# Exploring a minibinder's interface with RsfS

Our target is the ribosomal silencing factor RsfS from Syntrophomonadaceae.

Target sequence: MTDWELAKRIADVASEEKAVDVVVLDVREMTVLADYFVIASGRSTIQVKMIAENIEDMLLEEGYRALRREGFNEGRWIVLDYGSVIVHVFRQQEREYYQLEKLWAS

Starting binder: MSEEEKLFEKLEEQEKLLRKLVRELIRKYGNNGDPDDPDNVSLGRDDLVAFLKELKEEYSDIDAEFIFYTVGIILSREYGINLIDVLKVL

Every structure and binding outcome here is a computer prediction, with nothing measured at the bench.

## Round 1: L11P+I84V+L90D

We begin with the starting binder as our template. Its L11 rests on target E29, I84 lies against target E70, W77 and V79, and L90 grazes target L103.

The variant ranks worse, so we keep the template. The binder shifts, V84 no longer reaches target V79, and P11 and D90 make little or no contact. Proline may distort helix 1, but we cannot separate the three effects.

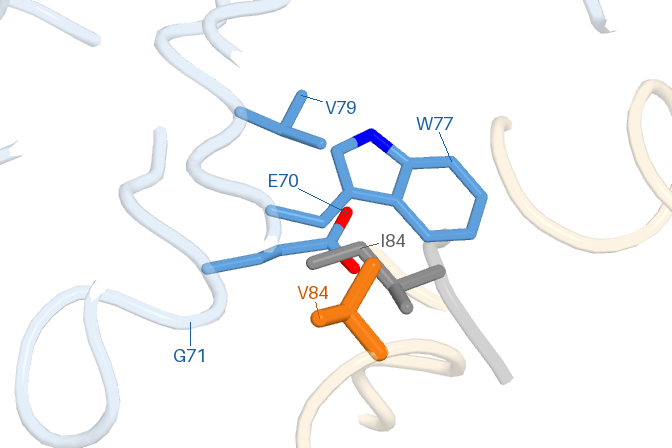
Binder I84V beside target E70, G71, W77 and V79, with the old side chain gray, the new one orange and target residues blue. Here and below, any dashes link polar atoms that lie close in one sampled model; some don't hold up in repeat predictions, and the text doesn't count them.

## Round 2: L48H+L83K

Binder L48, in helix 2, has no lasting contact with the target. L83, in helix 4, hydrogen-bonds through its backbone to target E70.

Predicted affinity rises, and this becomes our template. Both positions make the same contacts as before, but the binder shifts and its Q14 gains hydrogen bonds to target T31 and the M30 backbone. The benefit may be indirect.

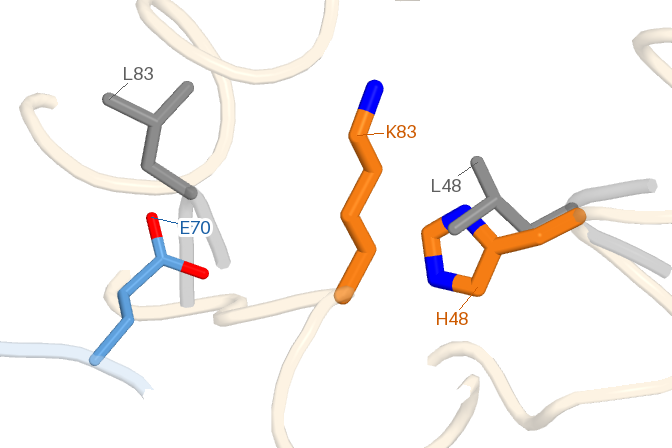
Binder L83K and L48H with target E70, the old binder overlaid on the new pose.

## Round 3: E65K

In helix 3, binder E65 forms a salt bridge with target K102 and leans on L103. What happens when we reverse its charge?

The design ranks far lower, and we discard it. The binder docks differently, with K65 against target E70 and W77. Repulsion from target K102 plausibly disfavors the earlier arrangement.

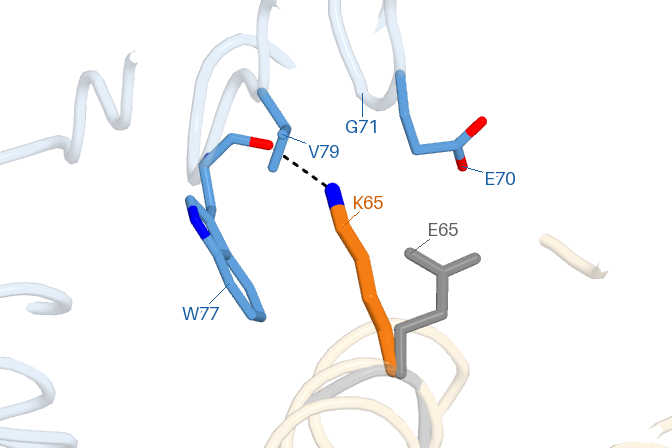
Binder E65K with target E70, G71, W77 and V79, the old binder overlaid on the new pose.

## Round 4: K83F

We return to binder K83, whose contact is a backbone hydrogen bond to target E70.

Phenylalanine is predicted to stabilize the complex, and we carry it forward. It keeps that bond and settles against target V79, while binder L87 and K88 gain contact with target W77. The ring probably helps seat helix 4 on this hydrophobic patch.

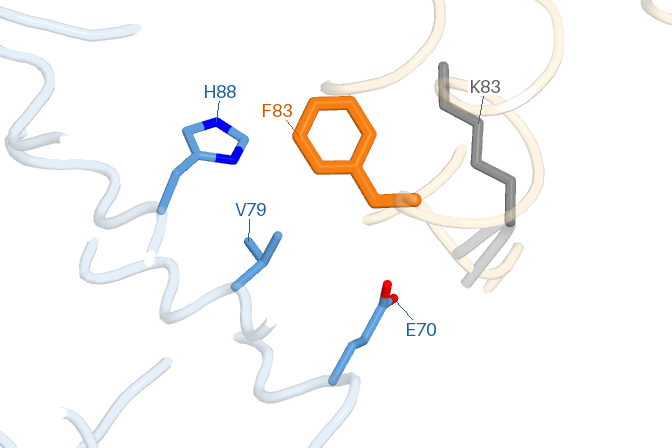
Binder K83F beside target E70, V79 and H88.

## Round 5: L11A+R77P

Binder L11 now lies along target M30, T31 and V32. Binder R77 forms a salt bridge with target D81 and hydrogen-bonds to the backbone of target L33 and G83.

The predicted effect is strongly negative, and the template stays. No reliable pose emerges. Proline removes arginine's polar group and may disrupt helix 3, though shortening L11 could also contribute.

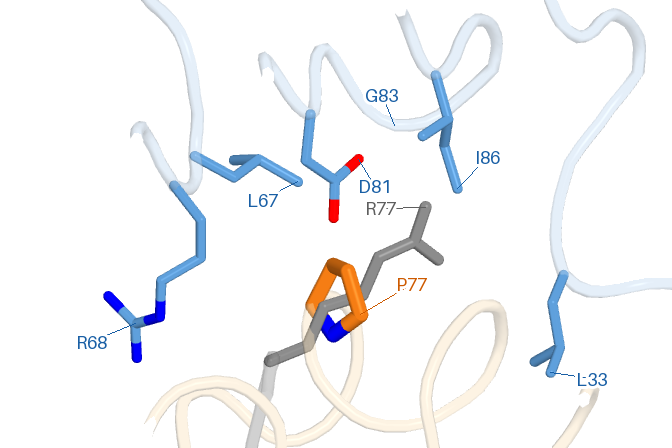
Binder R77P overlaid on the earlier pose, with target L33, L67, R68, D81, G83 and I86.

## Round 6: E65D+N82V+K88R

Here binder E65 pairs with target K102, N82 touches target E70, and K88 lies across target W77 and Y98.

Predicted affinity falls sharply, so we move on without these mutations. V82 still touches target E70 and R88 meets target Y97 and Y98, but D65 loses the salt bridge. Aspartate may be too short, although this round does not isolate it.

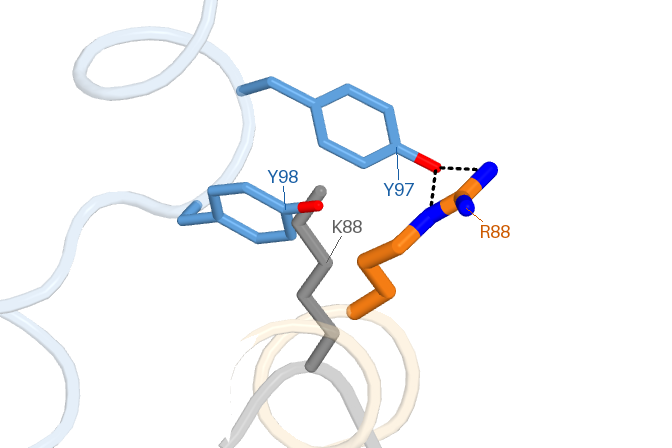
Binder K88R with target Y97 and Y98, the old binder overlaid on the new pose.

## Round 7: F66Q+F68L+N82S

Binder F66 sits against target M30 and W104, F68 has no persistent target partner, and N82 touches target E70.

This combination ranks higher and becomes the template. Q66 keeps contact with target W104 and hydrogen-bonds to the L103 backbone, while S82 hydrogen-bonds to target E70. These bonds may outweigh the loss of binder E65's salt bridge, which evidently is dispensable here.

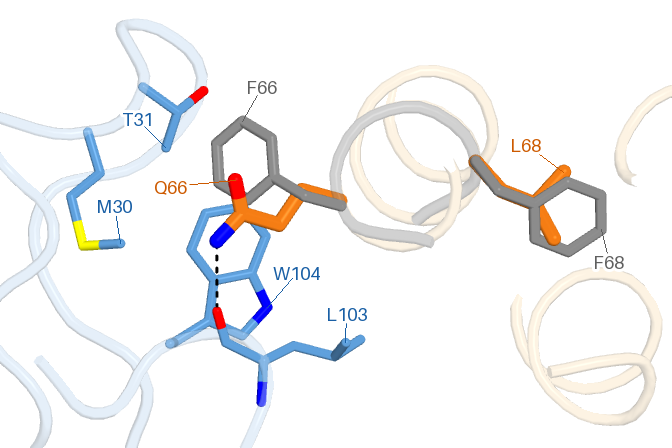
Binder F66Q and F68L with target M30, T31, L103 and W104.

## Round 8: E15I+I74M+I84M

Binder E15 touches target V32, I74 touches target L33, and I84 sits among target E70, W77 and V79.

The result ranks worse, leaving the template in place. All three replacements keep the same partners, so the contacts do not explain the drop.

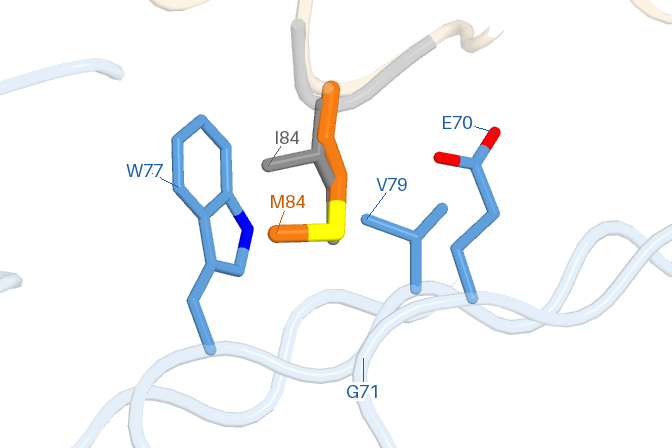
Binder I84M beside target E70, G71, W77 and V79.

## Round 9: S76Y

Next comes binder S76, in helix 3, whose backbone hydrogen-bonds to target R68.

Tyrosine is predicted to destabilize the complex, so serine stays. Yet Y76 keeps that bond, adds packing against target R68 and E70, and bonds to the target's R69 backbone. Perhaps the ring restricts those charged side chains. Notice that extra contacts need not improve a prediction.

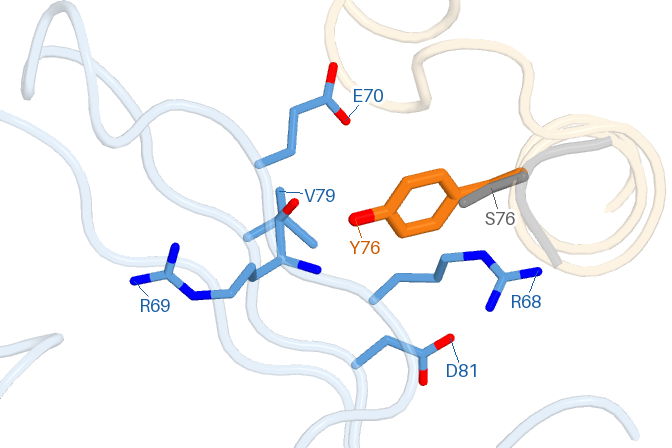
Binder S76Y with target R68, R69, E70, V79 and D81.

## Round 10: I62K+Q66K+F83L

Binder I62 brushes target L103, Q66 bonds to that residue's backbone, and F83 rests on target V79.

Predicted affinity falls, and we retain the template. K62 reaches the backbone of target A105, but K66 loses glutamine's hydrogen bond and L83 loses contact with target V79. Either loss could outweigh the gain.

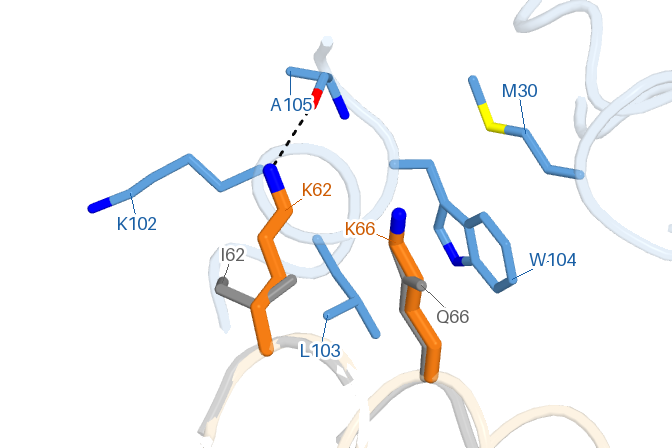
Binder Q66K and I62K with target M30, K102, L103, W104 and A105.

## Round 11: F83N

Now we change binder F83 alone, with its ring on target V79 and its backbone bonded to target E70.

Asparagine ranks far worse and is dropped. It only skims target E70, and binder Y69 loses its contact with target F37 and its hydrogen bond to target H88. A short polar side chain seems unable to support this region as the ring does.

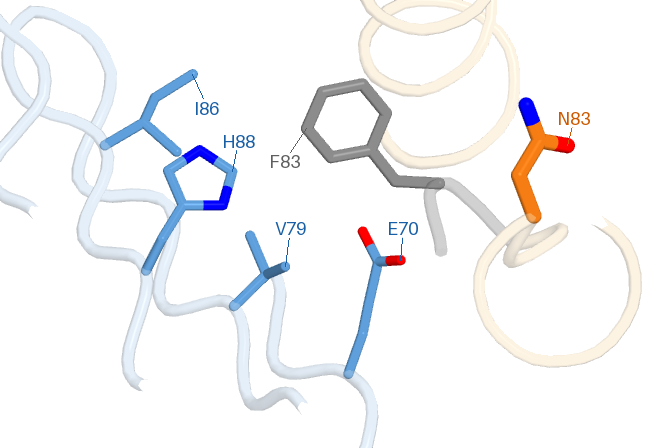
Binder F83N beside target E70, V79, I86 and H88.

## Round 12: Y69G+F83K+L90V

Binder Y69 nestles among target F37, H88, L100 and W104, hydrogen-bonding to the histidine. F83 contacts target E70 and V79, and L90 grazes target L100 and L103.

We see a steep fall in predicted affinity and keep the template. The binder cannot be placed with confidence. Removing both aromatic rings probably hollows out the interface, and glycine may loosen helix 3.

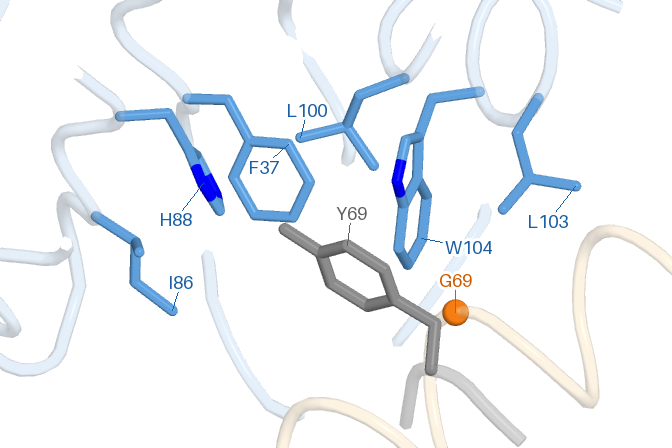
Binder Y69G with target F37, I86, H88, L100, L103 and W104.

## Round 13: L7Y

Over in helix 1, binder L7 leans on target E29.

The predicted effect is negative, so leucine remains. Y7 keeps that contact and bonds to the backbone of target R28, but binder L11 loses target T31 and binder T70 loses target L33. Accommodating the larger ring may cost packing elsewhere.

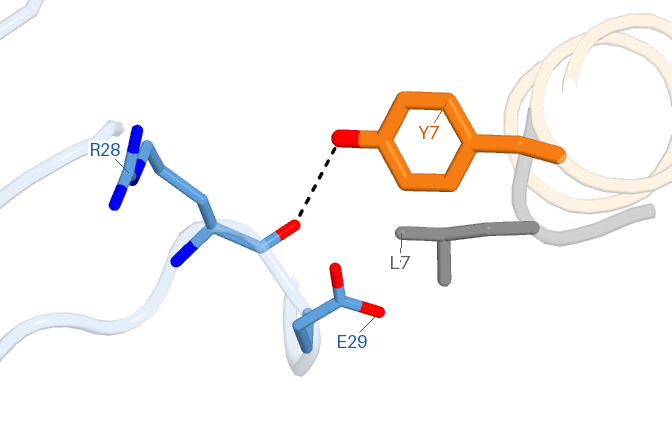
Binder L7Y beside target R28 and E29.

## Round 14: Q14I+L90F

Binder Q14 hydrogen-bonds to the backbone of target M30, while L90 only just reaches target L100 and L103.

This pair ranks much lower, and we set it aside. F90 now packs against both leucines, but I14 has no lasting target contact. Isoleucine's side chain cannot hydrogen-bond, making that loss a likely cause, though F90 may share responsibility.

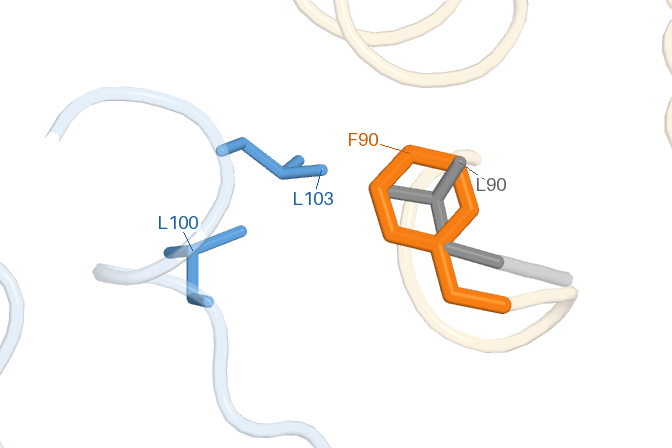
Binder L90F beside target L100 and L103.

## Round 15: L7A+I74T+K88E

Binder L7 touches target E29, I74 touches target L33, and K88 lies on target W77 and Y98.

Together these mutations are predicted to destabilize the complex, and none is kept. A7 retains its partner, but T74 scarcely reaches target L33 and E88 merely brushes target Y98. Thinner packing at both patches is a reasonable explanation.

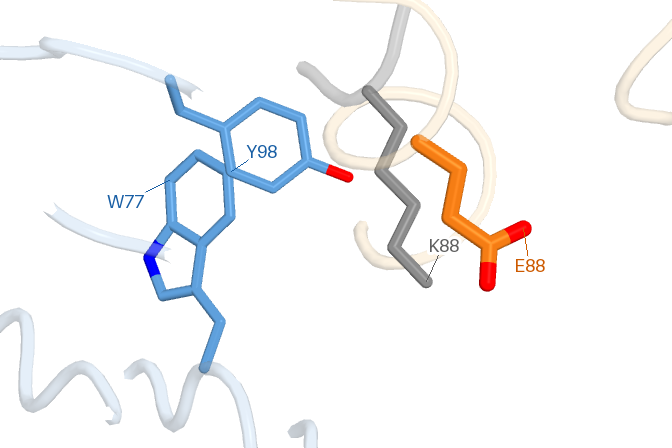
Binder K88E beside target W77 and Y98.

## Round 16: L7Y+I84M

We revisit binder L7, against target E29, and I84, against target E70, W77 and V79.

The variant ranks lower, so the template holds. Y7 again bonds to the backbone of target R28, and M84 keeps isoleucine's partners. Binder K88 trades its packing on target W77 and Y98 for a salt bridge with target E74, possibly a poor exchange, although L7Y alone already ranks lower.

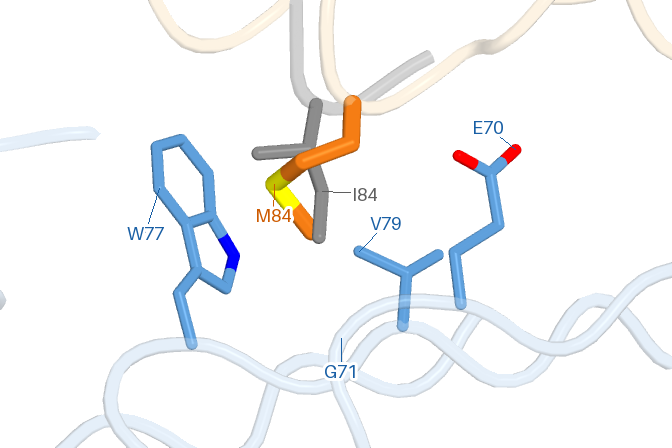
Binder I84M with target E70, G71, W77 and V79.

## Round 17: T70N+L87M+L90V

Binder T70 contacts target L33 and W104, L87 contacts target W77 and L100, and L90 skims target L100 and L103.

The predicted effect is positive, giving us a new template. N70 hydrogen-bonds to target T31 while retaining L33, M87 stays on target W77, and V90 meets target Y98. Binder F83 also gains target W77 and H88, while binder K88 loses its packing. Both the new bond and a resettled helix 4 may help.

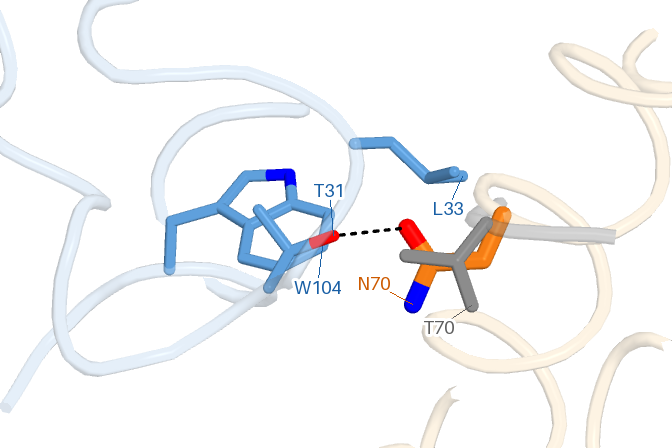
Binder T70N beside target T31, L33 and W104.

## Round 18: E15M+S76I

Binder E15 rests on target V32, and S76 hydrogen-bonds to target R68 through both backbone and side chain.

Predicted affinity is essentially unchanged, and we keep the template. M15 adds contact with target L33, while I76 exchanges the side-chain bond for packing on target R68 and E70. Gains and losses may simply cancel.

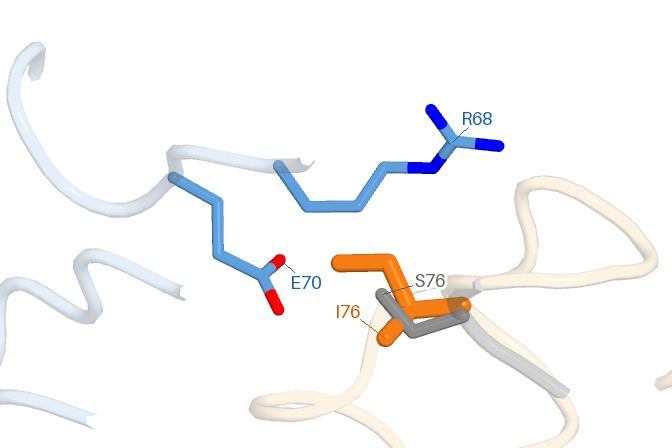
Binder S76I beside target R68 and E70.

## What this target wants from a binder

Our best design comes from round 17 and ranks far better than the start. It carries L48H+F66Q+F68L+T70N+N82S+L83F+L87M+L90V, and its interface is predicted with confidence.

Final binder: MSEEEKLFEKLEEQEKLLRKLVRELIRKYGNNGDPDDPDNVSLGRDDHVAFLKELKEEYSDIDAEQILYNVGIILSREYGISFIDVMKVV

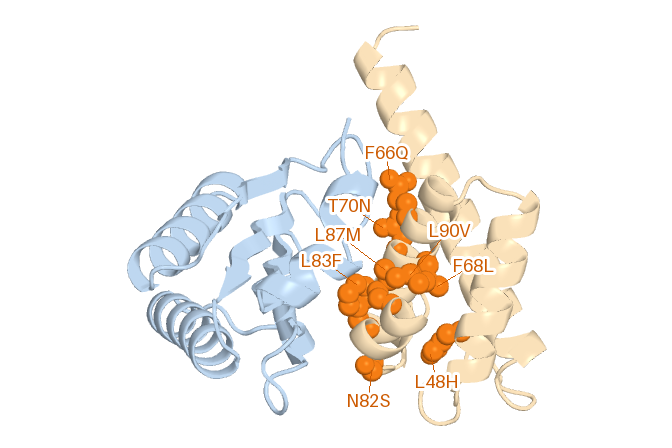
The final complex, with the target pale blue, the binder pale orange and side chains that differ from the start as orange spheres.

So what do the predictions favor? At the center, they favor aromatic and hydrophobic side chains on helices 3 and 4. Our clearest evidence is for binder F83, over target W77, V79 and H88: in single mutations it ranks above lysine and far above asparagine. Beside it, binder I84 covers the same patch, and both backbones bond to target E70. Binder Y69 fills the site lined by target F37, H88, L100 and W104, while I73 and I74 cover target L33.

Around that core, the predictions favor polar side chains that reach specific partners. Binder Q14, Q66 and R77 bond to the target's backbone, R77 also pairs with target D81, and N70 and S82 bond to target T31 and E70, respectively. These residues, like Y69, change only alongside others, so their individual importance remains an inference.

The predictions disfavor lysine at binder position 65, asparagine at 83, and tyrosine at 7 or 76. Combinations that put proline into a helix or remove Q14, Y69 or R77 also rank lower. Above all, they favor preserving the aromatic core and its surrounding hydrogen bonds over adding bulk at the edges.